# Mutating a nanobody against an FAD-binding FR-type domain

The nanobody covered a surface of strands, loops and helices on an FAD-binding FR-type domain-containing protein from Piscirickettsiaceae. This surface included a helical tryptophan flanked by prolines and a second patch around a strand proline. All structures and effects on binding were computed, not measured.

Target sequence: MSTPATLEAINGLTDDIAQLWLAPQAPYHWQAGDYLLIELAEDKRPFSIANAPNPAGRIELHIRHTHDDWYNRLFQHTAGATLQLSAPQQQYPPPRGDHPVLFVAGGTGFAPFKAHLEVMLQNGFAQPIRFYWGARSQADLYQDDLMRTWAANHPGLTYIPVLSEETWPGRCGLVADAVLEDMDTLSAWEIYLCGPWPMVEDARRRFTAQGASLIH

Starting nanobody: QVQLQESGGGLVQPGGSLRLSCAASGRTFSFELMSWFRQAPGKEREFVAVALREDGRTFYADSVQGRFTVSRDDAKNTVYLQMNSLKPEDTAVYYCAIILYDNGIRLVDYWGQGTQVTVSA

The two are predicted to dock like this:
């Protein structure tokens, strides 16, 4: 059963990443860490919900335009259009609360962890949080200012952006390498991985070899 | 609803080559990963190679980089693994897999029956 939603806004985050704001036209109850499917024609594509539930009931998505036919059709929609959403499903459970949390995101894999952080920071999460965000270039760290602001205002949050295809004053290389350079052991951490399949597959294997036992 | 048929396995001498094929039938996907895994006797299944549908990017395990090439023919819904400079340690059952993975979300995996590759000195 799909839920119709009004596309209220499309904002450019980068040359090829857009922020979509959706207003469900019927009750739609999601949690931070959920994903949904957008249904177009005979096909459905999954997207992480990038924000926590809020009084206005507005849903934020971060969508990279990959220029295939499905995405071309999606991006022909303008503000005021109706999109069909499947029921939300859990992608990442909320942190347990008794472990320090490690988020490792690549590209738009940032979205579900932004949603979790909104809840965690609002509720005063008591354990350390380390957030690594890998991207090819600085432009693709499309909410870097938000993350820097959050880290400045929340002493338990450490934010580490990592660029793989640009030289800059910050960390360079692959995001999994940055984690393993910084951390001697991963066994105490509740770990969240989201991003391109090769990044996640490599990180899961290497972190498990380094003692990680709680990876989402 | 997706069925995978591997072919092309066999016995080969070290330094030789083999080409594996995997034809997929059933539903057509624009976001699927077509991939190869392998499992040697007594070992865990390991990733070998993957080809993305959208832009044709390919990724390889370190152990096969430079020797193996994955490619796909979307018109035939087929993925190929060209294996060159084969070594005895490449001996394994090779599995074709479609991983429904899009935007960081892994929905479901489909696996083939496997095809034996044996590299014998």
């Amino acid at each position: 059963m799909s839920t119709p939603a009004t596309l209220e806004a499309i904002n450019g985050l980068t040359d090829d990443i857009a922020q979509l704001w959706l207003a469900p036209q019927a009750p739609y109850h999601w949690q931070a860490g959920d994903y949904l499917l957008i249904e177009l024609a005979e096909d459905k594509r999954p997207f992480s919900i990038a924000n926590a539930p809020n009084p206005a009931g507005r849903i934020e998505l971060h969508i990279r335009h990959t220029h295939d036919d499905w995405y071309n059709r999606l991006f022909q929609h303008t503000a005021g259009a109706t999109l069909q959403l499947s029921a939300p499903q859990q992608q990442y459970p909320p942190p347990r609360g008794d472990h320090p949390v490690l988020f490792v995101a690549g590209g738009t894999g940032f979205a579900p962890f932004k949603a979790h952080l909104e809840v965690m920071l609002q509720n005063g999460f008591a354990q350390p949080i380390r957030f690594y965000w890998g991207a090819r270039s600085q432009a693709d760290l499309y909410q870097d200012d938000l993350m820097r602001t959050w880290a400045a205002n929340h002493p338990g949050l450490t934010y580490i952006p990592v660029l793989s295809e640009e030289t800059w004053p910050g960390r360079c290389g692959l995001v999994a390498d940055a984690v393993l350079e910084d951390m001697d052991t991963l066994s105490a951490w509740e770990i969240y991985l989201c991003g391109p399949w090769p990044m996640v597959e490599d990180a899961r294997r290497r972190f498990t070899a380094q003692g990680a036992s709680l990876i989402h | 609803q997706v069925q995978l048929q591997e072919s092309g396995g066999g016995l080969v001498q070290p330094g030789g080559s083999l080409r594996l094929s995997c034809a997929a039938s059933g539903r057509t996907f624009s976001f699927e990963l077509m991939s190869w895994f392998r499992q040697a006797p007594g070992k865990e299944r390991e990733f070998v190679a993957v080809a993305l549908r959208e832009d044709g990017r390919t990724f390889y395990a370190d152990s096969v980089q430079g020797r193996f090439t994955v490619s796909r023919d979307d018109a035939k819904n087929t993925v190929y693994l060209q294996m060159n400079s084969l070594k005895p340690e490449d001996t394994a059952v090779y599995y074709c897999a479609i991983i429904l993975y899009d935007n960081g979300i892994r929905l479901v995996d489909y696996w083939g029956q496997g095809t034996q590759v044996t590299v014998s000195a």

Numbering is sequential along each chain, not by an antibody scheme. Mutations refer to the binder, and each was made in the current lead, initially the starting design.

## 1. V50P

Val50 in CDR2 packed on target Trp197. Computationally, the binder carrying V50P bound far less favorably than the current lead. No reliable pose emerged. Proline lacks a backbone NH and may have distorted the strand supporting this contact.

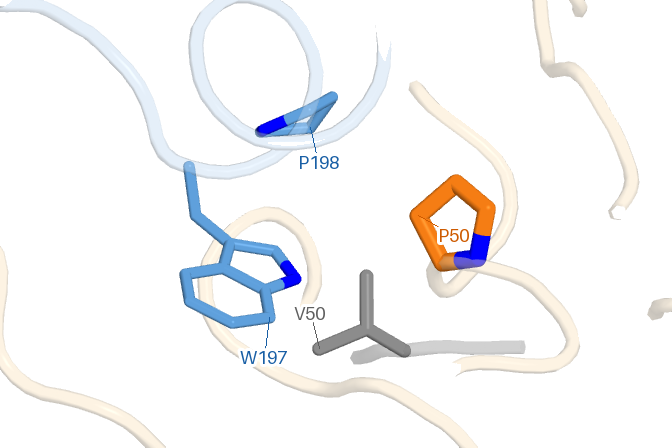
V50P beside target Trp197 and Pro198, with the old side chain gray, the new one orange and target residues blue. Here and below, any dashes link polar atoms that lie close in one sampled model; only those that persist from model to model count as bonds in the text.

## 2. F31Y

Phe31 in CDR1 had no steady target contact. F31Y, placed in the current lead, appeared highly unfavorable to predicted binding. The complex could not be modelled confidently, and the contacts did not explain why one added hydroxyl mattered so much.

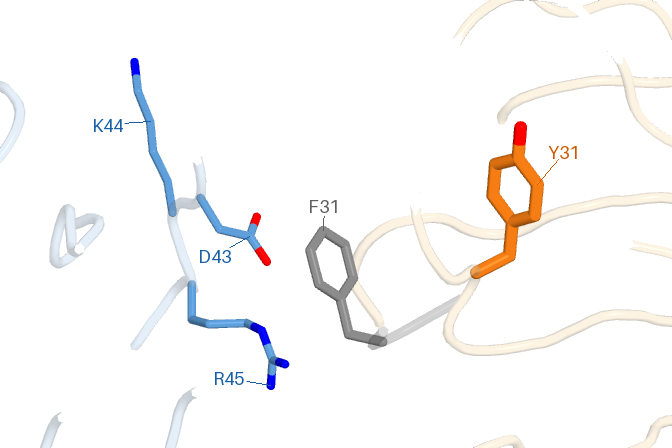
F31Y, overlaid on the earlier pose, near target Asp43, Lys44 and Arg45.

## 3. N103W

Asn103 in CDR3 made no consistent contact with the target. With N103W, the binder was predicted to bind much worse. Its placement became uncertain, possibly because the bulky indole did not fit where the small amide had.

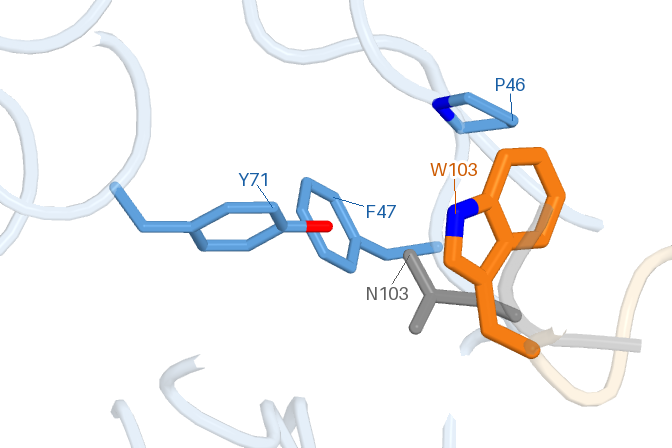
N103W near target Pro46, Phe47 and Tyr71.

## 4. Y101P/G104A

In CDR3, Tyr101 hydrogen-bonded to the backbone of target Gly195 and packed on Pro196 and Trp197, while Gly104 grazed target Gln91 and Gly195. In the model, the Y101P/G104A variant compared very poorly with the current lead. It had no dependable pose. Both mutations restrict the backbone, so either might have reshaped the loop.

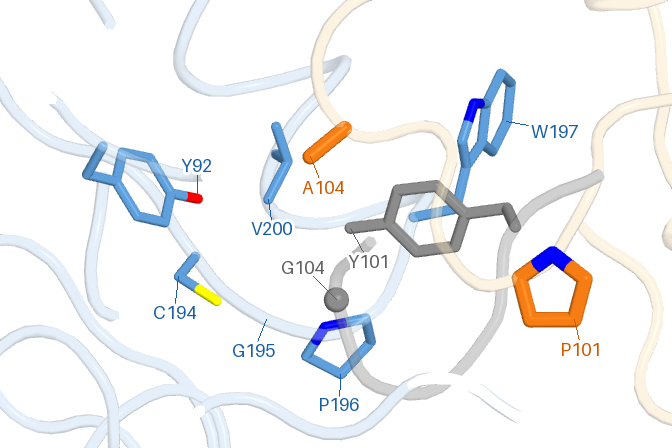
Y101P/G104A, overlaid on the earlier pose, near target Gly195, Pro196 and Trp197.

## 5. F59D

Phe59 in CDR2 rested on target Pro198. The prediction suggested that F59D was unfavorable to binding. No clear binding mode remained. Aromatic rings pack well against proline, and a short, charged aspartate was probably a poor substitute.

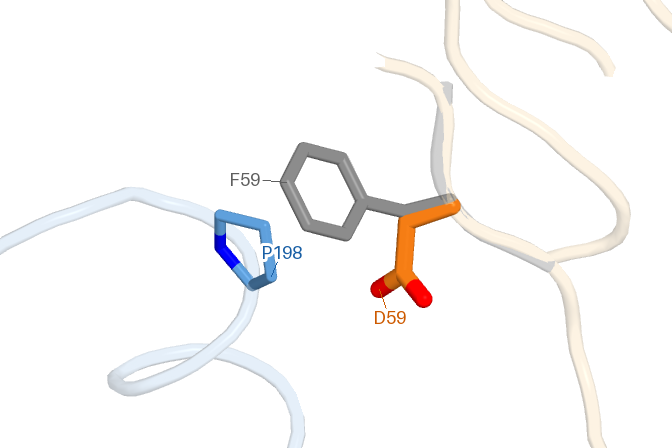
F59D, overlaid on the earlier pose, beside target Pro198.

## 6. D102A/R106P

In CDR3, Asp102 packed on target Pro46, and Arg106 lightly touched target Trp197. Once D102A/R106P was introduced, expected binding was much worse. The variant could not be placed reliably. Proline may have bent the loop, but this pair did not separate the two effects.

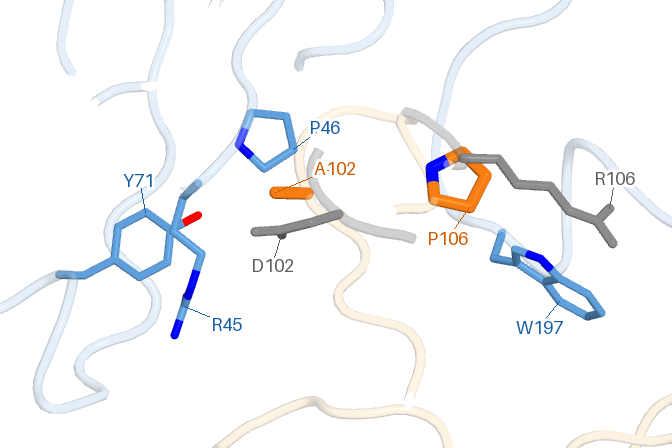
D102A/R106P near target Arg45, Pro46, Tyr71 and Trp197.

## 7. G104R

Gly104 lay just within reach of target Gln91 and Gly195. Computationally, G104R left the binder far behind the current lead, without a trustworthy pose. Both variants that replaced this glycine fared badly, suggesting a need for its small size or backbone freedom.

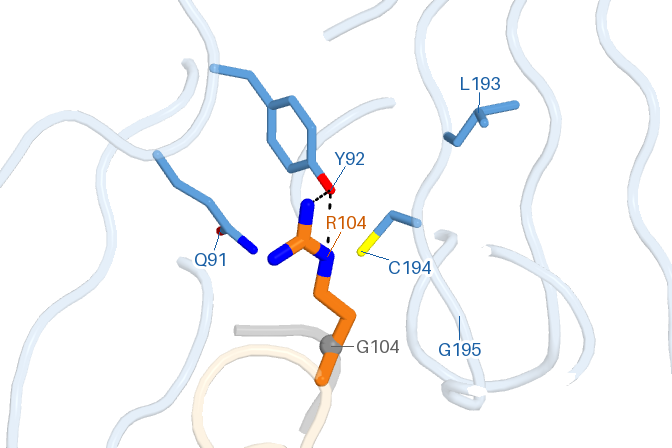
G104R near target Gln91, Tyr92, Cys194 and Gly195.

## 8. F59E/Y101V

Phe59 contacted target Pro198, while Tyr101 engaged target Gly195, Pro196 and Trp197. F59E/Y101V appeared strongly detrimental to predicted binding. The pose was unresolved. An acid at position 59 again accompanied a loss, although the contribution of Y101V could not be isolated.

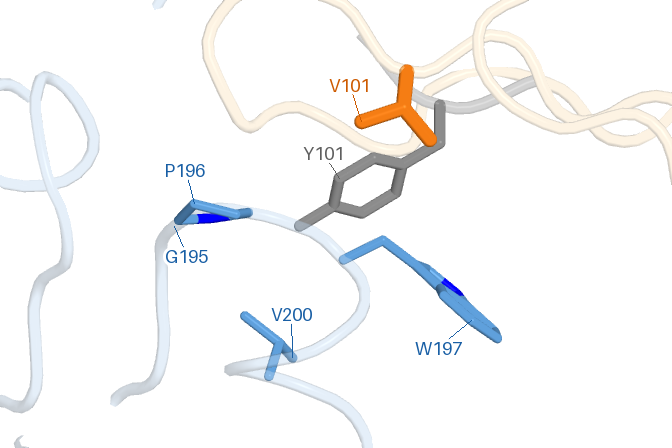
Y101V near target Gly195, Pro196, Trp197 and Val200.

## 9. R106L

Arg106 made only glancing contact with target Trp197. With R106L, the binder was expected to bind much worse. No convincing complex formed in the model. So light a contact did not explain the loss, though arginine's length or charge may have supported the loop.

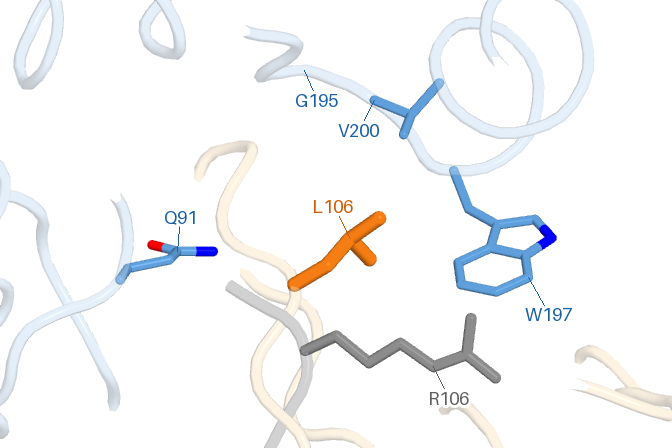
R106L near target Gln91, Gly195, Trp197 and Val200.

## 10. F31D

Phe31 still lacked a steady partner on the target. Computationally, the binder carrying F31D bound more favorably than the current lead, and replaced it. Asp31 packed against target Asp68 despite their like charges. Binder Leu52 gained contact with target Trp197, and binder Leu100 with target Pro46. A small polar residue may have suited this charged edge better than either aromatic ring, letting the binder settle closer.

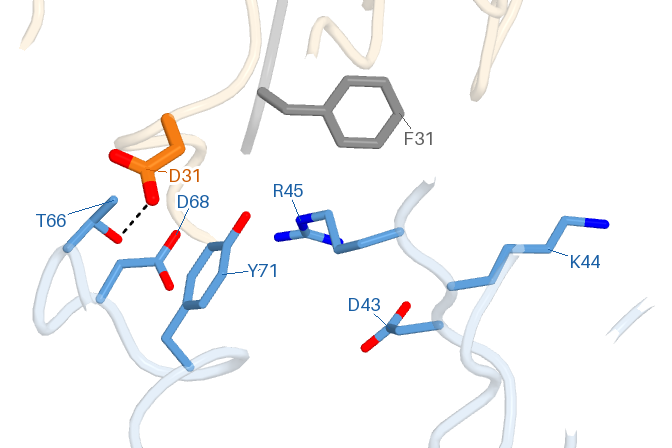
F31D near target Arg45, Thr66, Asp68 and Tyr71.

## 11. L100Y

Leu100 in CDR3 packed on target Arg45 and Pro46. L100Y appeared favorable to predicted binding and was carried forward. Tyr100 kept that packing and added a hydrogen bond to target Tyr71, which plausibly explained part of the gain.

Elsewhere, binder Asp109 formed a salt bridge with target Arg45, binder Arg27 no longer crowded that positive charge, and binder Phe29 met target Asp43 and Asp69. Target Trp197 lost its contact with binder Leu52 and a backbone hydrogen bond with binder Tyr101.

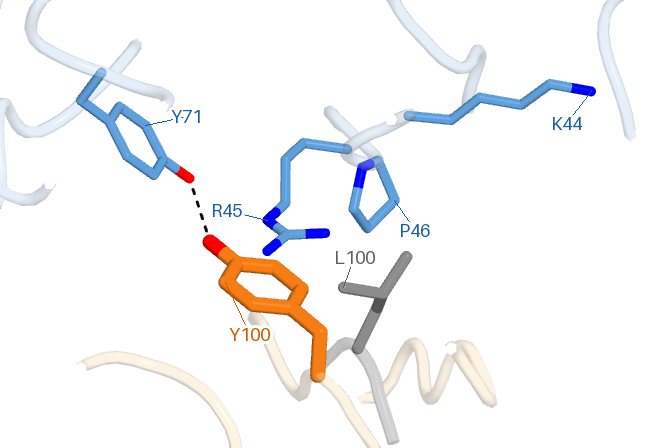
L100Y beside target Arg45, Pro46 and Tyr71.

## 12. D31N/V50L

Asp31 now formed a salt bridge with target Arg45 and lay against target Asp68, while Val50 packed on target Trp197. With D31N/V50L, the binder was predicted to bind worse. Asn31 only brushed target Thr66, Leu50 still packed on Trp197, and binder Phe29 left target Asp43. Losing the salt bridge was a plausible cause, but the larger leucine could also have contributed.

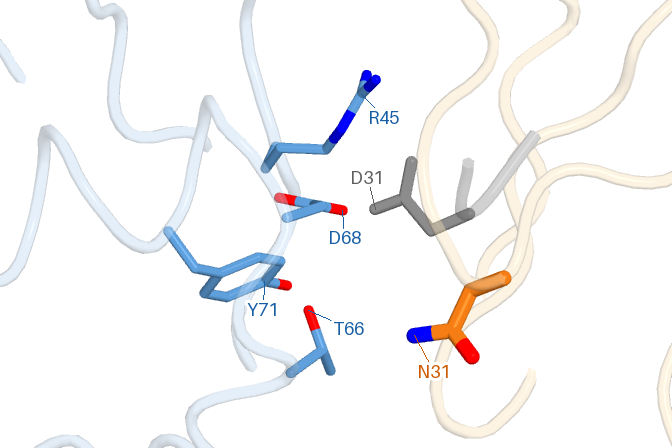
D31N near target Arg45, Thr66, Asp68 and Tyr71.

## 13. R106P

Arg106 by now packed on target Trp197. In the model, the R106P variant bound far less favorably than the current lead and lacked a well-defined pose. Leucine had also been costly here, so the loss of arginine itself probably mattered, beyond any backbone strain from proline.

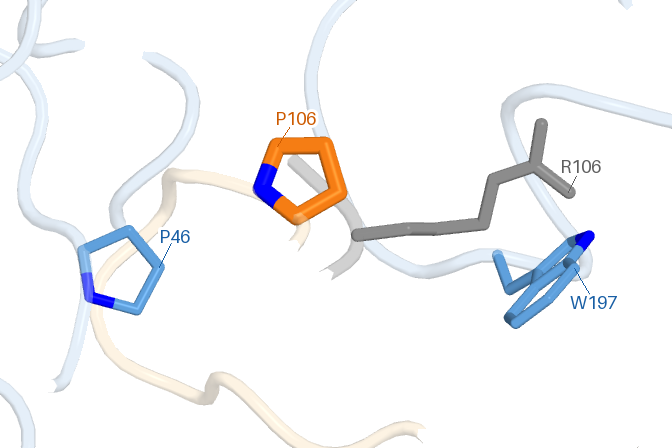
R106P, overlaid on the earlier pose, near target Pro46 and Trp197.

## 14. Y101V

Tyr101 retained its hydrogen bond to target Gly195 and its packing on Pro196 and Trp197. Y101V appeared inconsequential for predicted binding and was not adopted. Val101 contacted only Trp197. Binder Asn103 lost contact with target Gly109, as did binder Arg106 with Trp197. Nonpolar packing at position 101 apparently sufficed in this lead, although that need not have held for the starting design.

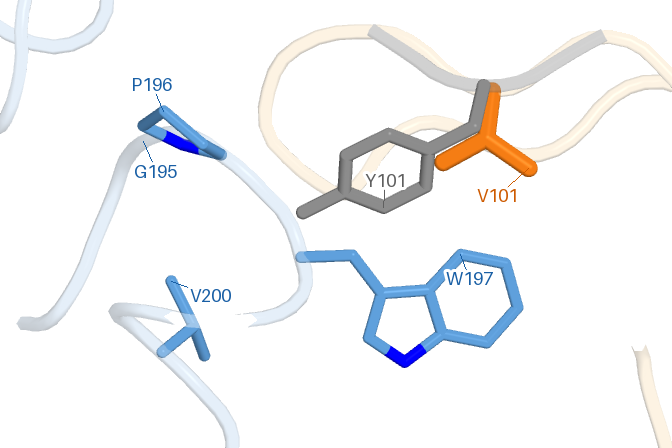
Y101V beside target Gly195, Pro196, Trp197 and Val200.

## 15. F29S/D102Q

Phe29 in CDR1 lay against target Asp43 and Asp69, while Asp102 only skimmed target Pro46. With F29S/D102Q, the binder was predicted to bind better, and both mutations were kept. Ser29 hydrogen-bonded to target Asp68, and Gln102 lightly touched target Pro46 and Thr108. Binder Asp31 gave up its salt bridge with target Arg45 but gained packing and a hydrogen bond with target Thr66. A hydroxyl may have suited this acidic edge better than a phenyl ring, but neither mutation was tested alone.

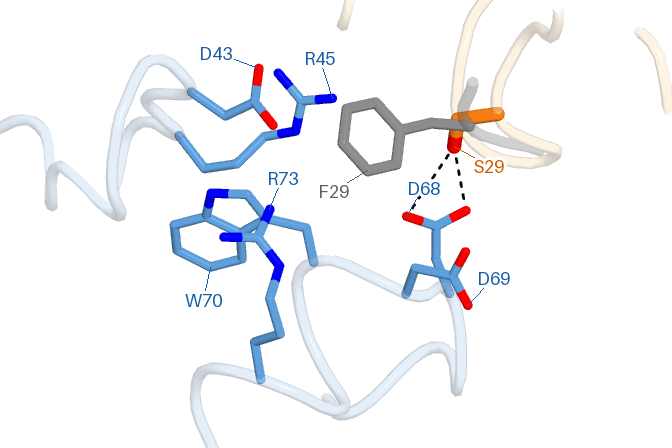
F29S near target Asp43, Arg45, Asp68 and Asp69.

## What the predictions favor

The best design carried F29S/F31D/L100Y/D102Q. Its interface was modelled confidently, and its predicted binding was far better than that of the starting design.

Final nanobody: QVQLQESGGGLVQPGGSLRLSCAASGRTSSDELMSWFRQAPGKEREFVAVALREDGRTFYADSVQGRFTVSRDDAKNTVYLQMNSLKPEDTAVYYCAIIYYQNGIRLVDYWGQGTQVTVSA

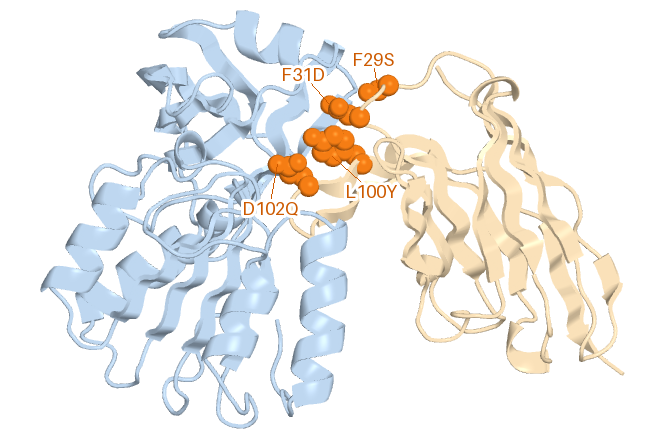
The final complex, with the target pale blue, the binder pale orange and mutated side chains as orange spheres.

The predictions favored a largely nonpolar cover for target Trp197 and Pro198, supplied by binder Leu33, Phe47, Val50, Leu52, Phe59, Ile99 and Tyr101, together with Arg106. Valine could stand in at position 101 in a later lead. Around target Pro46, binder Ile105 and Leu107 provided packing, and tyrosine at position 100 was preferred to leucine, adding a hydrogen bond to target Tyr71.

At the rim, the models favored polar partners. Small side chains at binder positions 29 to 31 hydrogen-bonded to target Thr66 and Asp68, and binder Asn103 to target Gln91 and Thr108. Binder Glu32 and Asp109 paired with target Arg45, and binder Asp62 with target Arg205, although these acids were never varied.

The predictions argued against proline at binder position 50, aromatic rings at 31, acids at 59, tryptophan at 103, and replacing Gly104 or Arg106. Sparse contact with the target did not mean that a position was free to change.